Interviewer: The target is the ribosomal protein/NADH dehydrogenase domain-containing protein from Malassezia: MPSARELATVLEFLQTGAASRRLPGVKSLQFRVPKKFSDRRDWTLMRRELPRLVYANPALQVDVEHPNDEPPSMQVQFSNMPARTIVFGEKNASDIVRELMTMAQFTEKPASS
The starting antibody Fv, our first reference, is: VH: DVQLQESGPGLVKPSQSLSLTCSVTGYSITGVFTLNWIRQFPGNKLEWMGYIDYLGDEAYNPSLKNRVSITRDTSKNQFFLKLNSVTAEDTARYYCTRKGPRDEYWGQGTLVTVSA VL: DIVMTQSQKFMSTSVGDRVSITCKASQNIGNYLAWYQQKPGQSPKLLIYSASNRFTGVPDRFTGSGSGTDFTLTINNMKSEDLADYFCQQYYTDVTTFGAGTKLELK

Modelled complex:
Amino acid sequence: MPSARELATVLEFLQTGAASRRLPGVKSLQFRVPKKFSDRRDWTLMRRELPRLVYANPALQVDVEHPNDEPPSMQVQFSNMPARTIVFGEKNASDIVRELMTMAQFTEKPASS
Amino acid sequence: DVQLQESGPGLVKPSQSLSLTCSVTGYSITGVFTLNWIRQFPGNKLEWMGYIDYLGDEAYNPSLKNRVSITRDTSKNQFFLKLNSVTAEDTARYYCTRKGPRDEYWGQGTLVTVSA
Amino acid sequence: DIVMTQSQKFMSTSVGDRVSITCKASQNIGNYLAWYQQKPGQSPKLLIYSASNRFTGVPDRFTGSGSGTDFTLTINNMKSEDLADYFCQQYYTDVTTFGAGTKLELK
């Protein structure tokens, strides 16, 4: 299996499956996660799902911080609605991505004038 | 546009440490990508030295025998190479690179000569 | 370490020719191979990844082929701007390695 850390090795993989994970109206994601992943959820989210989201959304900005004593979370910044925070809690990586994509669908613009 | 620029001393004496800075403009260095150092020896041979990635994880070429470290300063949008105990065999052009899911950027490279 | 061998250090060619550059890996690396182009005074630029996929903006006269241990970069309808050094790179392992390069020259 190729190394997930060599992003050039995963380009073909990123183009399939989850490549359709469009996030309309999302400007940026700020992750606040542990520096060392002991949780399979955090590893799957940060090493598998996040590169797919970035691939599908070329303008998406991503920042990762490692605070010492906070529950892991992701803040979502939108083009035209207030920021939202997803606290990971007991959610698996798929649940977090689904919640994010649901939020993005609520950013659909009203009918234009 | 993303641009990378290497900087540092062009001449380093043997046994000292080589320190280089890569300054990144256009985009933040905190996005989903790896930040690499690659050197090119006289005679064109390329050698990957190591990276620091978007999660802060580091990986290094074992051939450098733990002489190398890579760090970053996200507030300055810079990342750094330190190579300890240099010899003449470390004379090379040093490149910094950024490799993301859709893109790959290289600096122009900076020549470092190790000489007494 | 995985050794990447480009047996031809220099190749003479002419504008309009079809040129093939070879690269051999010391072990099976599947399709985890990239090709880079480097013009004088410039940094390397990615041409091909996954052995056969052109990177964004790369003209279709560049094609990559091969898998396992034997790989080929082919330039159809050679142009003067294609005179450069060409390097293969394996990224099958975390310790990525490069071939020694092949320089294209005019006849």
């Amino acid at each position: 299996m190729p190394s997930a850390r060599e992003l050039a090795t995963v380009l073909e993989f990123l183009q399939t499956g989850a490549a359709s994970r469009r996030l309309p109206g999302v400007k940026s994601l700020q992750f606040r996660v542990p520096k060392k992943f002991s949780d399979r959820r955090d590893w799957t989210l940060m090493r598998r799902e996040l590169p797919r989201l970035v691939y599908a959304n070329p303008a998406l900005q991503v920042d990762v911080e490692h605070p010492n004593d906070e529950p892991p979370s992701m803040q979502v910044q939108f083009s035209n609605m207030p920021a939202r925070t997803i606290v990971f809690g007991e959610k698996n990586a798929s649940d977090i991505v689904r919640e994010l994509m649901t939020m993005a669908q609520f950013t659909e613009k009203p009918a234009s004038s | 546009d993303v641009q990378l620029q290497e900087s540092g001393p062009g001449l380093v004496k043997p046994s000292q440490s080589l320190s280089l800075t890569c300054s990144v403009t256009g985009y933040s260095i905190t996005g989903v990508f790896t930040l690499n150092w690659i050197r090119q020896f006289p005679g064109n041979k390329l050698e990957w030295m190591g990276y620091i990635d978007y999660l802060g994880d580091e990986a290094y070429n074992p051939s450098l025998k733990n002489r190398v470290s890579i760090t970053r300063d996200t507030s300055k949008n810079q990342f750094f190479l330190k190579l300890n105990s240099v010899t003449a065999e470390d004379t090379a052009r040093y490149y910094c690179t950024r490799k993301g899911p859709r893109d790959e950027y290289w600096g122009q490279g900076t020549l470092v000569t190790v000489s007494a | 370490d995985i050794v990447m061998t480009q047996s031809q250090k220099f190749m003479s060619t002419s504008v309009g020719d079809r040129v093939s550059i070879t690269c051999k890996a010391s072990q099976n690396i599947g399709n985890y191979l990239a090709w880079y182009q480097q013009k004088p005074g410039q940094s390397p630029k990615l041409l091909i990844y996954s052995a056969s996929n052109r990177f964004t903006g790369v003209p279709d006269r560049f094609t990559g082929s091969g898998s396992g241990t034997d790989f080929t970069l082919t330039i159809n309808n050679m142009k003067s701007e294609d005179l450069a050094d060409y390097f293969c790179q394996q990224y099958y392992t975390d310790v990525t390695t490069f071939g020694a390069g092949t320089k294209l020259e005019l006849k």
Every structure here is modelled, and every effect on binding comes from a computed interface score, not an experiment. Residues are numbered sequentially along each chain, with H: and L: marking the binder's. Is H:Y54F + L:D94G, in CDR-H2 and CDR-L3, harmful or helpful to the complex with the target?

Designer: Harmful, by prediction, so the reference stays. In the reference, the H:Tyr54 side chain hydrogen-bonds to the backbone of target Met46 and lies against Leu50, while L:Asp94 hydrogen-bonds to Ser3. Phe keeps the ring but loses the hydroxyl, and Gly has no side chain to offer. The variant's own pose is unreliable, and the two losses can't be separated.

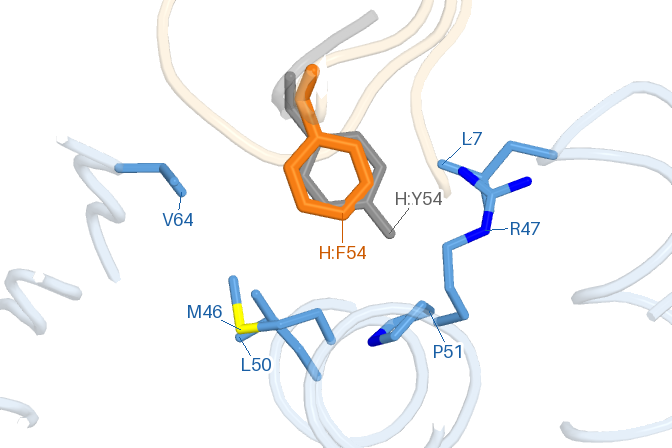
H:Y54F near target Met46, Leu50 and Pro51, with the old side chain in gray, the new one in orange and target residues in blue. Throughout, dashed lines are the polar contacts of just the one model drawn; only those that persist from model to model count as bonds in the text.

Interviewer: Is the H:V32H variant, in CDR-H1, predicted to bind the target more strongly?

Designer: No, it appears to bind more weakly, and the reference is kept. H:Val32 nestles against Leu50, Pro51, Val54 and Val62 of the target. His is larger and more polar, which probably suits such greasy neighbors poorly. Its new contacts can't be read with confidence.

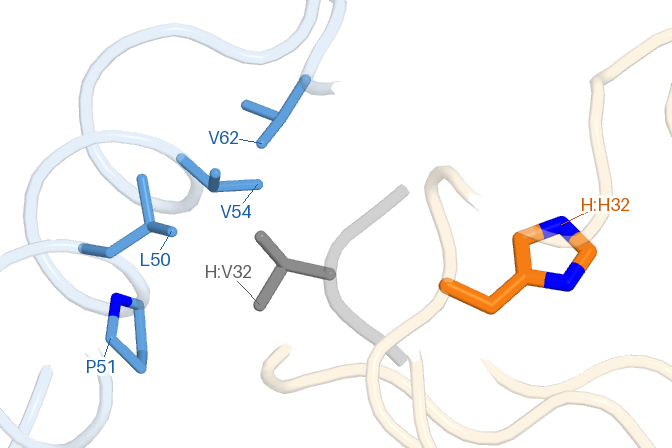
H:V32H overlaid on the reference pose, beside target Leu50, Pro51, Val54 and Val62.

Interviewer: Identify the impact of H:T30K, also in CDR-H1, on the binding strength of this binder.

Designer: Predicted binding strength is essentially unaffected, so the reference doesn't change. H:Thr30 touches target Asp63 and hydrogen-bonds to it. Lys stays against Asp63 and forms a salt bridge instead. One polar link replaces another, which may be why little changes.

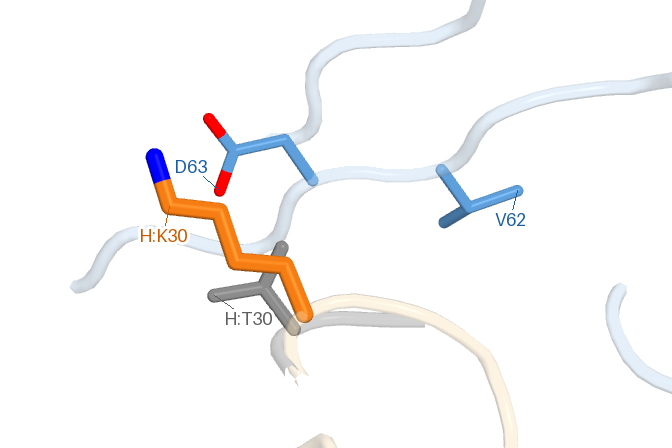
H:T30K beside target Val62 and Asp63.

Interviewer: If we make H:Y54Q + H:L55D + H:D57Q + H:P101W, three substitutions in CDR-H2 and one in CDR-H3, do we lose affinity?

Designer: Yes, predicted affinity falls, and the reference stands. Besides the H:Tyr54 contacts, the reference has H:Leu55 against target Phe37, Met46, Arg47 and Val64, with its backbone hydrogen-bonded to His66. H:Asp57 forms salt bridges with Arg5 and Arg47, and H:Pro101 rests on Leu7, Leu14, Val54 and Tyr55. Gln can't replace Asp's charge, and Asp is a poor match for the greasy surroundings of position 55. Still, the set doesn't show which substitution costs most.

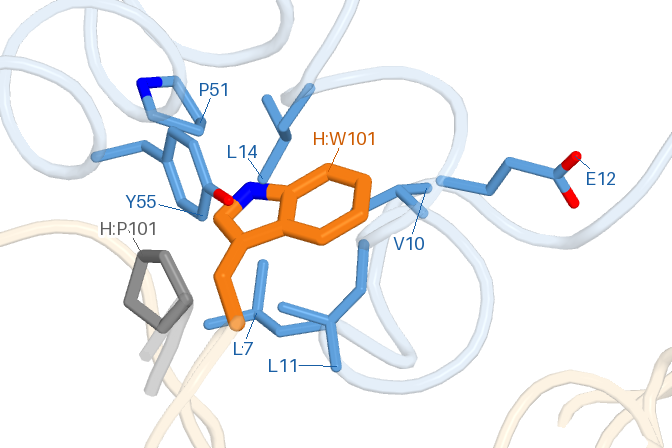
H:P101W overlaid on the reference pose, near target Leu7, Leu14, Pro51 and Tyr55.

Interviewer: Can I order H:G31F, in CDR-H1, without worrying about losing binding?

Designer: No, binding likely drops in the model's view. The reference is unchanged. H:Gly31 pairs backbone to backbone with target Val62. Phe puts a bulky side chain where there was none, which may disturb that close approach, though no dependable pose confirms it.

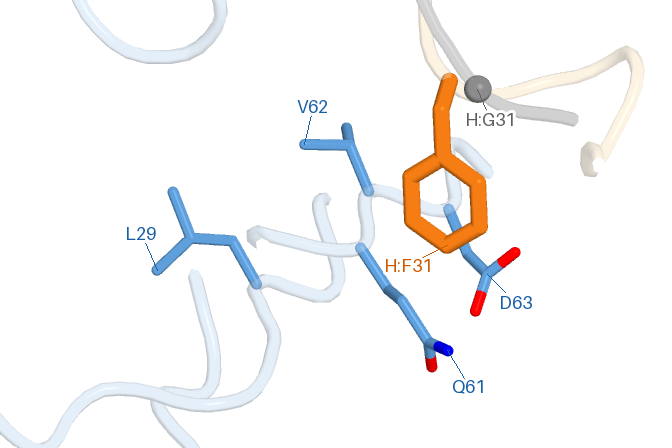
H:G31F overlaid on the reference pose, near target Gln61, Val62 and Asp63.

Interviewer: Is L:Y49K, at a light-chain framework position, harmful or helpful to the complex?

Designer: Harmful, according to the prediction, so we keep the reference. L:Tyr49 lies on target Leu11 and hydrogen-bonds to Gln15. Lys gives up the aromatic ring and brings a charge toward Leu11, a likely mismatch. How Lys actually sits is uncertain.

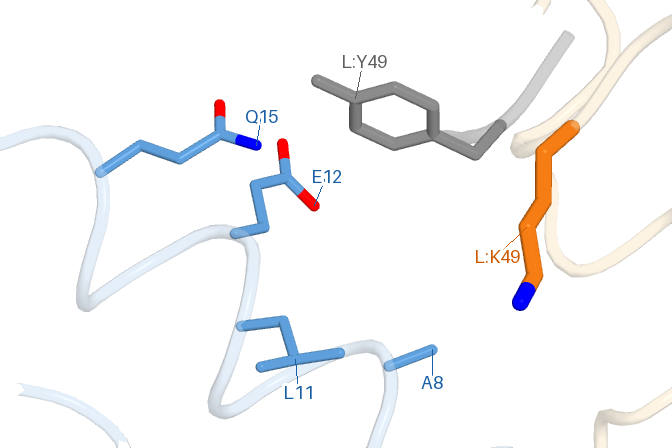
L:Y49K near target Leu11, Glu12 and Gln15.

Interviewer: Is the H:K99R + L:Y91N variant, spanning CDR-H3 and CDR-L3, predicted to bind more strongly?

Designer: No, it appears to bind more weakly, and the reference remains. H:Lys99 forms a salt bridge with target Glu6, and L:Tyr91 sits against Thr9. Arg keeps the positive charge but is bulkier; Asn is smaller and has no ring. With both changed and no trustworthy pose, the loss can't be assigned to either.

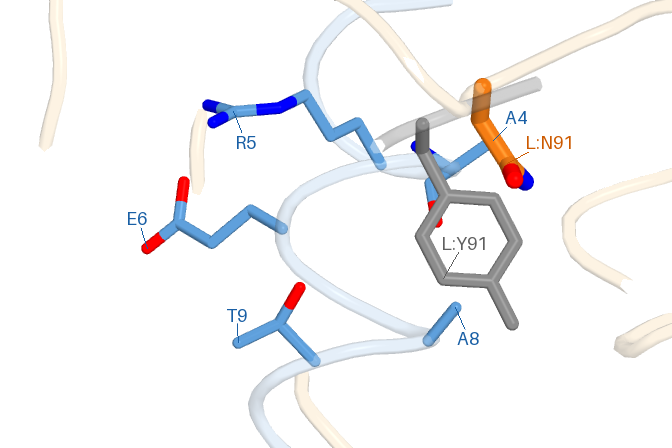
L:Y91N near target Arg5, Glu6, Ala8 and Thr9.

Interviewer: Identify the impact of H:R102K, in CDR-H3, on binding strength.

Designer: Binding strength decreases in the prediction, so the reference holds. The H:Arg102 side chain hydrogen-bonds to the backbone of target Tyr55 and covers Tyr55 and Pro58. Lys keeps the charge but has a smaller polar head, so it probably replaces those contacts only in part.

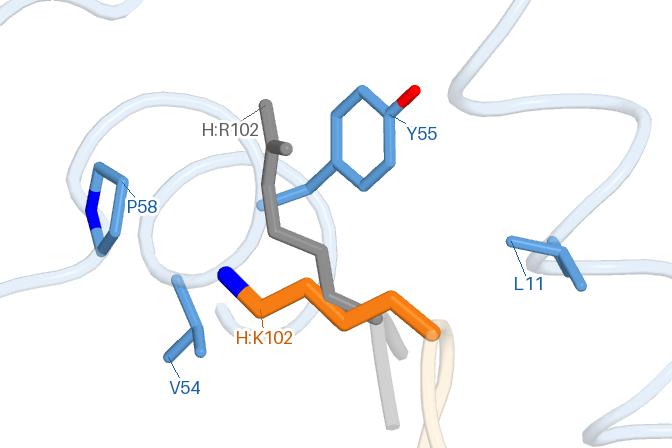
H:R102K near target Val54, Tyr55 and Pro58.

Interviewer: If we make H:T30K + L:Y32R + L:Y49V + L:Y92K, do we lose affinity? That returns to H:30 and adds CDR-L1, framework and CDR-L3 positions.

Designer: No, we gain it, by prediction, and this design becomes the new reference. H:Lys30 again forms its salt bridge with Asp63. L:Tyr32 rested on target Pro2, whereas Arg32 forms a salt bridge with Glu6. L:Val49 keeps the contact with Leu11 but drops the hydrogen bond to Gln15. L:92 has no lasting contact before or after. The backbone of H:Gly56 also gains a hydrogen bond to Lys35. The added opposite-charge pairs may help, but the gain belongs to the set.

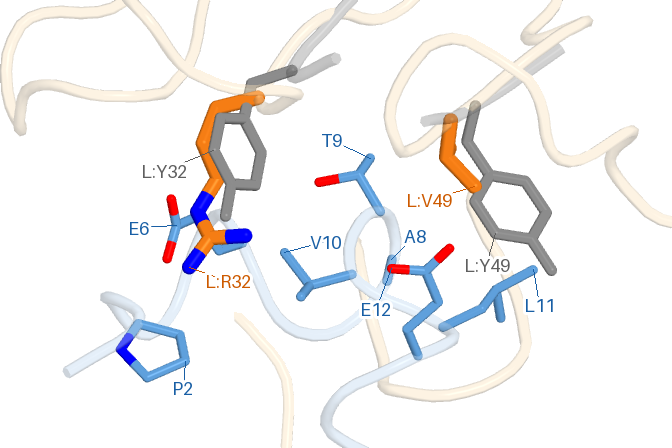
L:Y49V and L:Y32R near target Pro2, Glu6 and Leu11.

Interviewer: Can I order H:Y51L + H:L55F + L:N53H + L:D94F on that reference without worrying about losing binding? These lie in CDR-H2, CDR-L2 and CDR-L3.

Designer: No, binding likely drops, and the predicted loss is large. The reference stays. H:Leu55 still has its greasy contacts and its backbone bond to His66, and L:Asn53 hydrogen-bonds to target Glu12. H:Tyr51 only grazes Ala4 and Arg5, and L:Asp94 only grazes Ser3. Phe is bulkier than Leu at H:55 and may fit badly, but the variant's pose is too uncertain to test that or divide the blame.

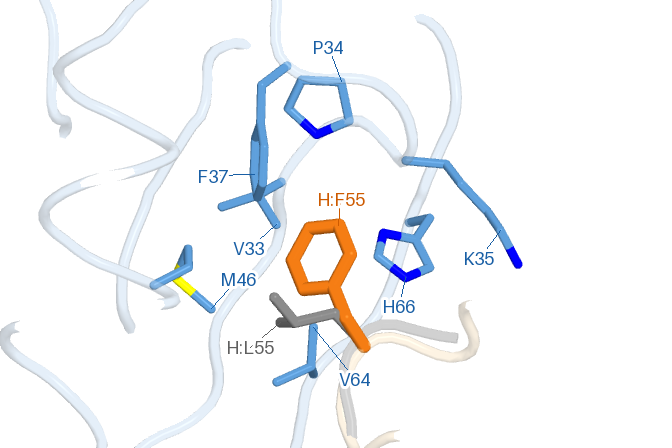
H:L55F near target Phe37, Met46, Val64 and His66.

Interviewer: Is H:R102K harmful or helpful now that the reference has changed?

Designer: Harmful again, by prediction, and the reference is retained. This time the pose is readable: Lys keeps the hydrogen bond to the backbone of target Tyr55 and still touches that residue, but loses Pro58. The smaller contact area is a plausible reason.

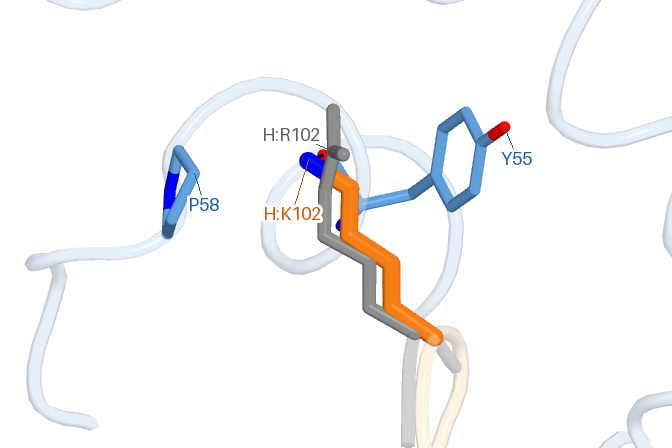
H:R102K on the newer reference, near target Tyr55 and Pro58.

Interviewer: Is the H:D53S + H:L55V + L:S50R + L:F55P variant, with two substitutions each in CDR-H2 and CDR-L2, predicted to bind more strongly?

Designer: No, it appears to bind far more weakly. The reference doesn't move. H:Asp53 touches target Ala4 and forms a salt bridge with Arg47, which uncharged Ser can't do. Val is shorter than Leu at H:55, so it likely covers less of that greasy patch. L:Ser50 hydrogen-bonds to the backbone of Thr9, while L:Phe55 has no stable contact. The variant's pose is unclear, and the four effects stay tangled.

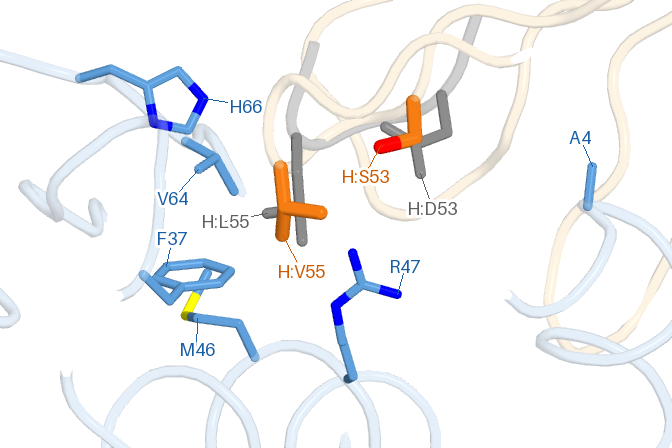
H:L55V and H:D53S near target Phe37, Met46, Arg47 and Val64.

Interviewer: Identify the impact of H:Y51F + H:Y54F + L:N53K + L:T96L, across CDR-H2, CDR-L2 and CDR-L3.

Designer: Binding strength is predicted to be roughly unaffected, so the reference stays. Yet contacts thin out. H:Phe51 loses its light touch on Ala4 and Arg5. H:Phe54 gives up the bond to Met46's backbone and only brushes Met46, Arg47, Leu50 and Val64. L:Lys53 trades the hydrogen bond to Glu12 for a glancing contact with Leu11, and L:Leu96 no longer rests on Arg5. The H:Gly56 backbone bond to Lys35 also goes. The contacts don't explain why the score holds.

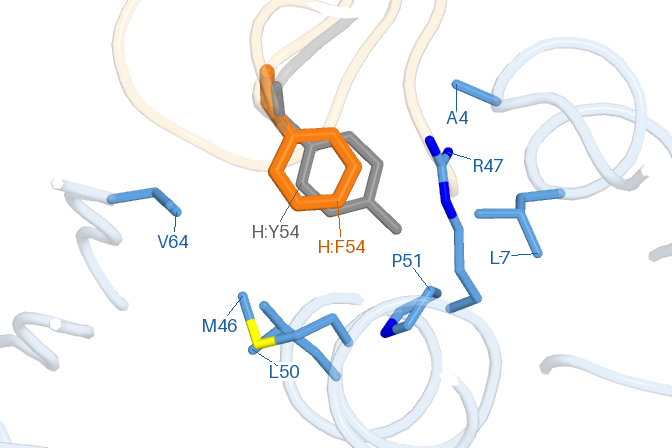
H:Y54F on the newer reference, near target Met46, Arg47, Leu50 and Val64.

Interviewer: If we make H:Y54W + H:G100P + L:F55Y + L:T96S, in CDR-H2, CDR-H3, CDR-L2 and CDR-L3, do we lose affinity?

Designer: Yes, affinity is predicted to fall, and the reference is kept. H:Trp54 still hydrogen-bonds to the backbone of Met46 but leans on Pro51 instead of Leu50. H:Pro100 loses a slight touch on Ala8, L:Ser96 loses Arg5, and L:55 has no stable contact either way. Elsewhere, H:Lys30 loses its salt bridge with Asp63, and the backbones of H:Leu55 and H:Gly56 lose their bonds to His66 and Lys35. H:Pro101 gains Pro51 and L:Asp94 gains a hydrogen bond to Ser3, apparently too little to compensate.

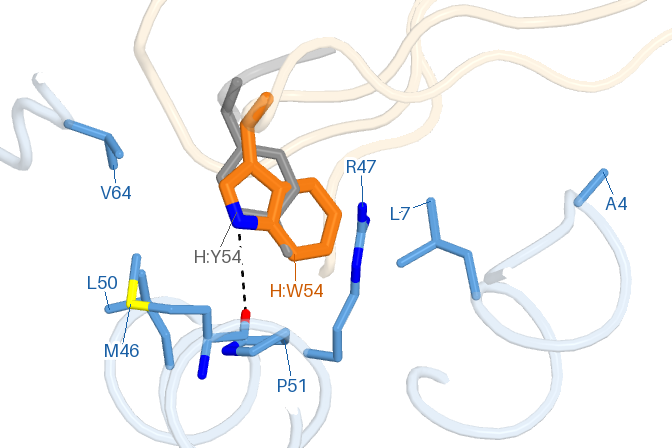
H:Y54W near target Met46, Leu50 and Pro51.

Interviewer: Can I order H:Y51H + H:D53S + H:Y54I + L:D94E, mostly in CDR-H2, without worrying?

Designer: No, binding likely drops, with a large predicted loss. The reference remains. Ser again removes the charge that H:Asp53 offers Arg47, and Ile has no hydroxyl to replace H:Tyr54's bond to the backbone of Met46. H:Tyr51 and L:Asp94 make only light contacts to begin with. Those losses are a reasonable suspicion, not a proven cause, since no clear pose emerges.

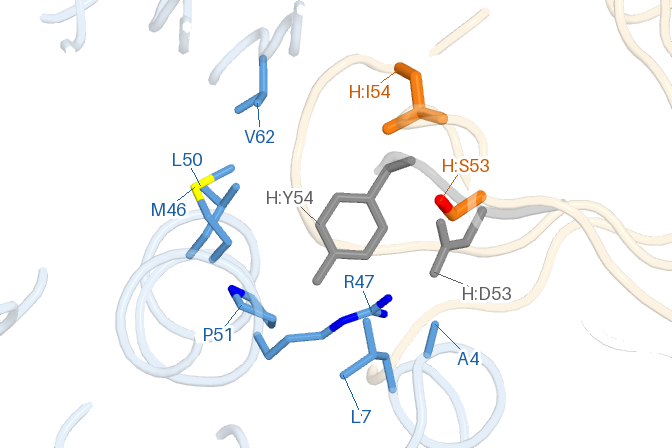
H:Y54I and H:D53S overlaid on the reference pose, near target Ala4, Met46, Arg47 and Leu50.

Interviewer: Is H:K99S + L:Y91F, in CDR-H3 and CDR-L3, harmful or helpful?

Designer: Helpful, by prediction, and it becomes the new reference. H:Lys99 now only skims Arg5 and Ala8, whereas Ser99 sits against Ser3. L:Tyr91 rests on Thr9, whereas Phe91 covers Ala4, Arg5 and Ala8. The whole pose shifts: H:Tyr51 reaches Met1, H:Pro101 reaches Pro51, and L:Arg32 swaps its salt bridge from Glu6 to Glu12. H:Lys30 loses Asp63 and H:Thr34 loses Ala4. Removing a positive charge near Arg5 may help, but the two substitutions aren't separated.

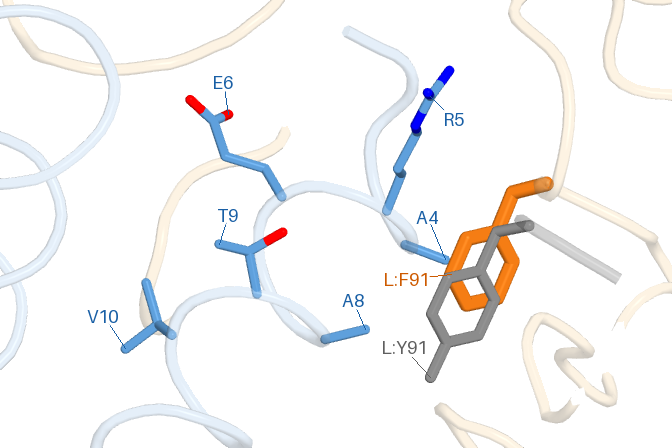
L:Y91F near target Ala4, Arg5, Ala8 and Thr9.

Interviewer: Is the H:G56L variant, in CDR-H2, predicted to bind more strongly?

Designer: Yes, it appears to bind more strongly, and it replaces the reference. H:Gly56 hardly contacts Lys35; Leu covers both Lys35 and His66, probably by adding greasy surface. H:Lys30 gains salt bridges with Asp63 and Glu65 and a backbone pairing with Val64. In exchange, H:Tyr51 loses its hydrogen bond to the backbone of Met1, and H:Leu55 loses Val64 and its backbone bond to His66.

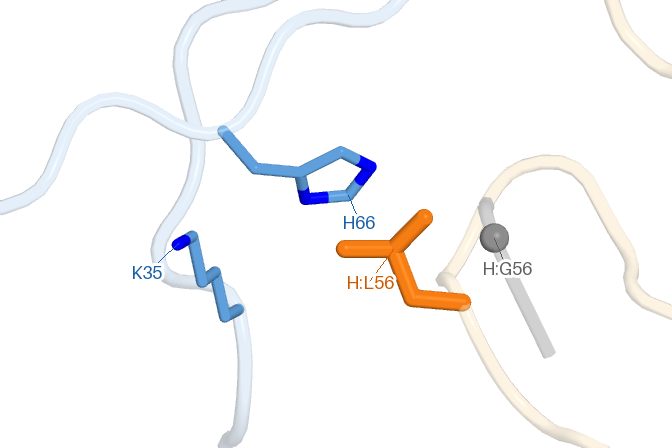
H:G56L near target Lys35 and His66.

Interviewer: Which design is best overall?

Designer: That last one, predicted to bind far more strongly than the start. It carries H:T30K + H:G56L + H:K99S + L:Y32R + L:Y49V + L:Y91F + L:Y92K: VH: DVQLQESGPGLVKPSQSLSLTCSVTGYSIKGVFTLNWIRQFPGNKLEWMGYIDYLLDEAYNPSLKNRVSITRDTSKNQFFLKLNSVTAEDTARYYCTRSGPRDEYWGQGTLVTVSA VL: DIVMTQSQKFMSTSVGDRVSITCKASQNIGNRLAWYQQKPGQSPKLLIVSASNRFTGVPDRFTGSGSGTDFTLTINNMKSEDLADYFCQQFKTDVTTFGAGTKLELK

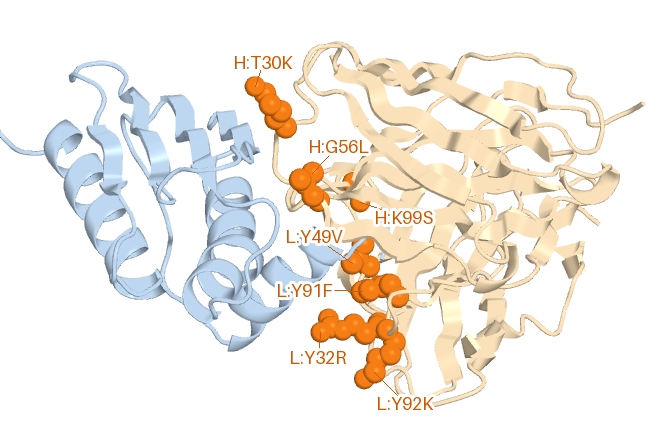
The whole final complex, with the target in pale blue, the binder in pale orange and the side chains that differ from the start as orange spheres.

Interviewer: So what does this target want from a binder?

Designer: The predictions favor a heavy chain that matches a greasy patch ringed by charge. H:32 wants a compact greasy side chain against Leu50, Pro51 and Val54; His alone is worse. H:55 seems to want Leu, since every set replacing it with Asp, Phe or Val scores worse, though never in isolation. H:Pro101 serves the same patch, but it is tested only within a set.

Around it, acidic side chains at H:53 and H:57 suit Arg5 and Arg47, and sets that remove them lose. Lys at H:30 faces Asp63 and Glu65, though alone it is neutral. H:102 wants Arg: Lys is worse both times, on its own. H:31 favors Gly over Phe, and H:56 gains from Leu; both are single-substitution results.

H:54 is less settled. Tyr is the safe choice, but Phe appears in one losing set and one neutral one, while sets with Gln, Trp or Ile lose.

On the light chain, L:49 tolerates Val within a winning set, but Lys alone hurts. L:91 looks better aromatic, with Phe in a winning set and Asn in a losing one. L:Arg32 and L:Lys92 show no clear contact in the final model, so their value remains open.

What to avoid, then, is charge or polarity against the greasy patch, bulk at H:31, and loss of the acids facing the arginines.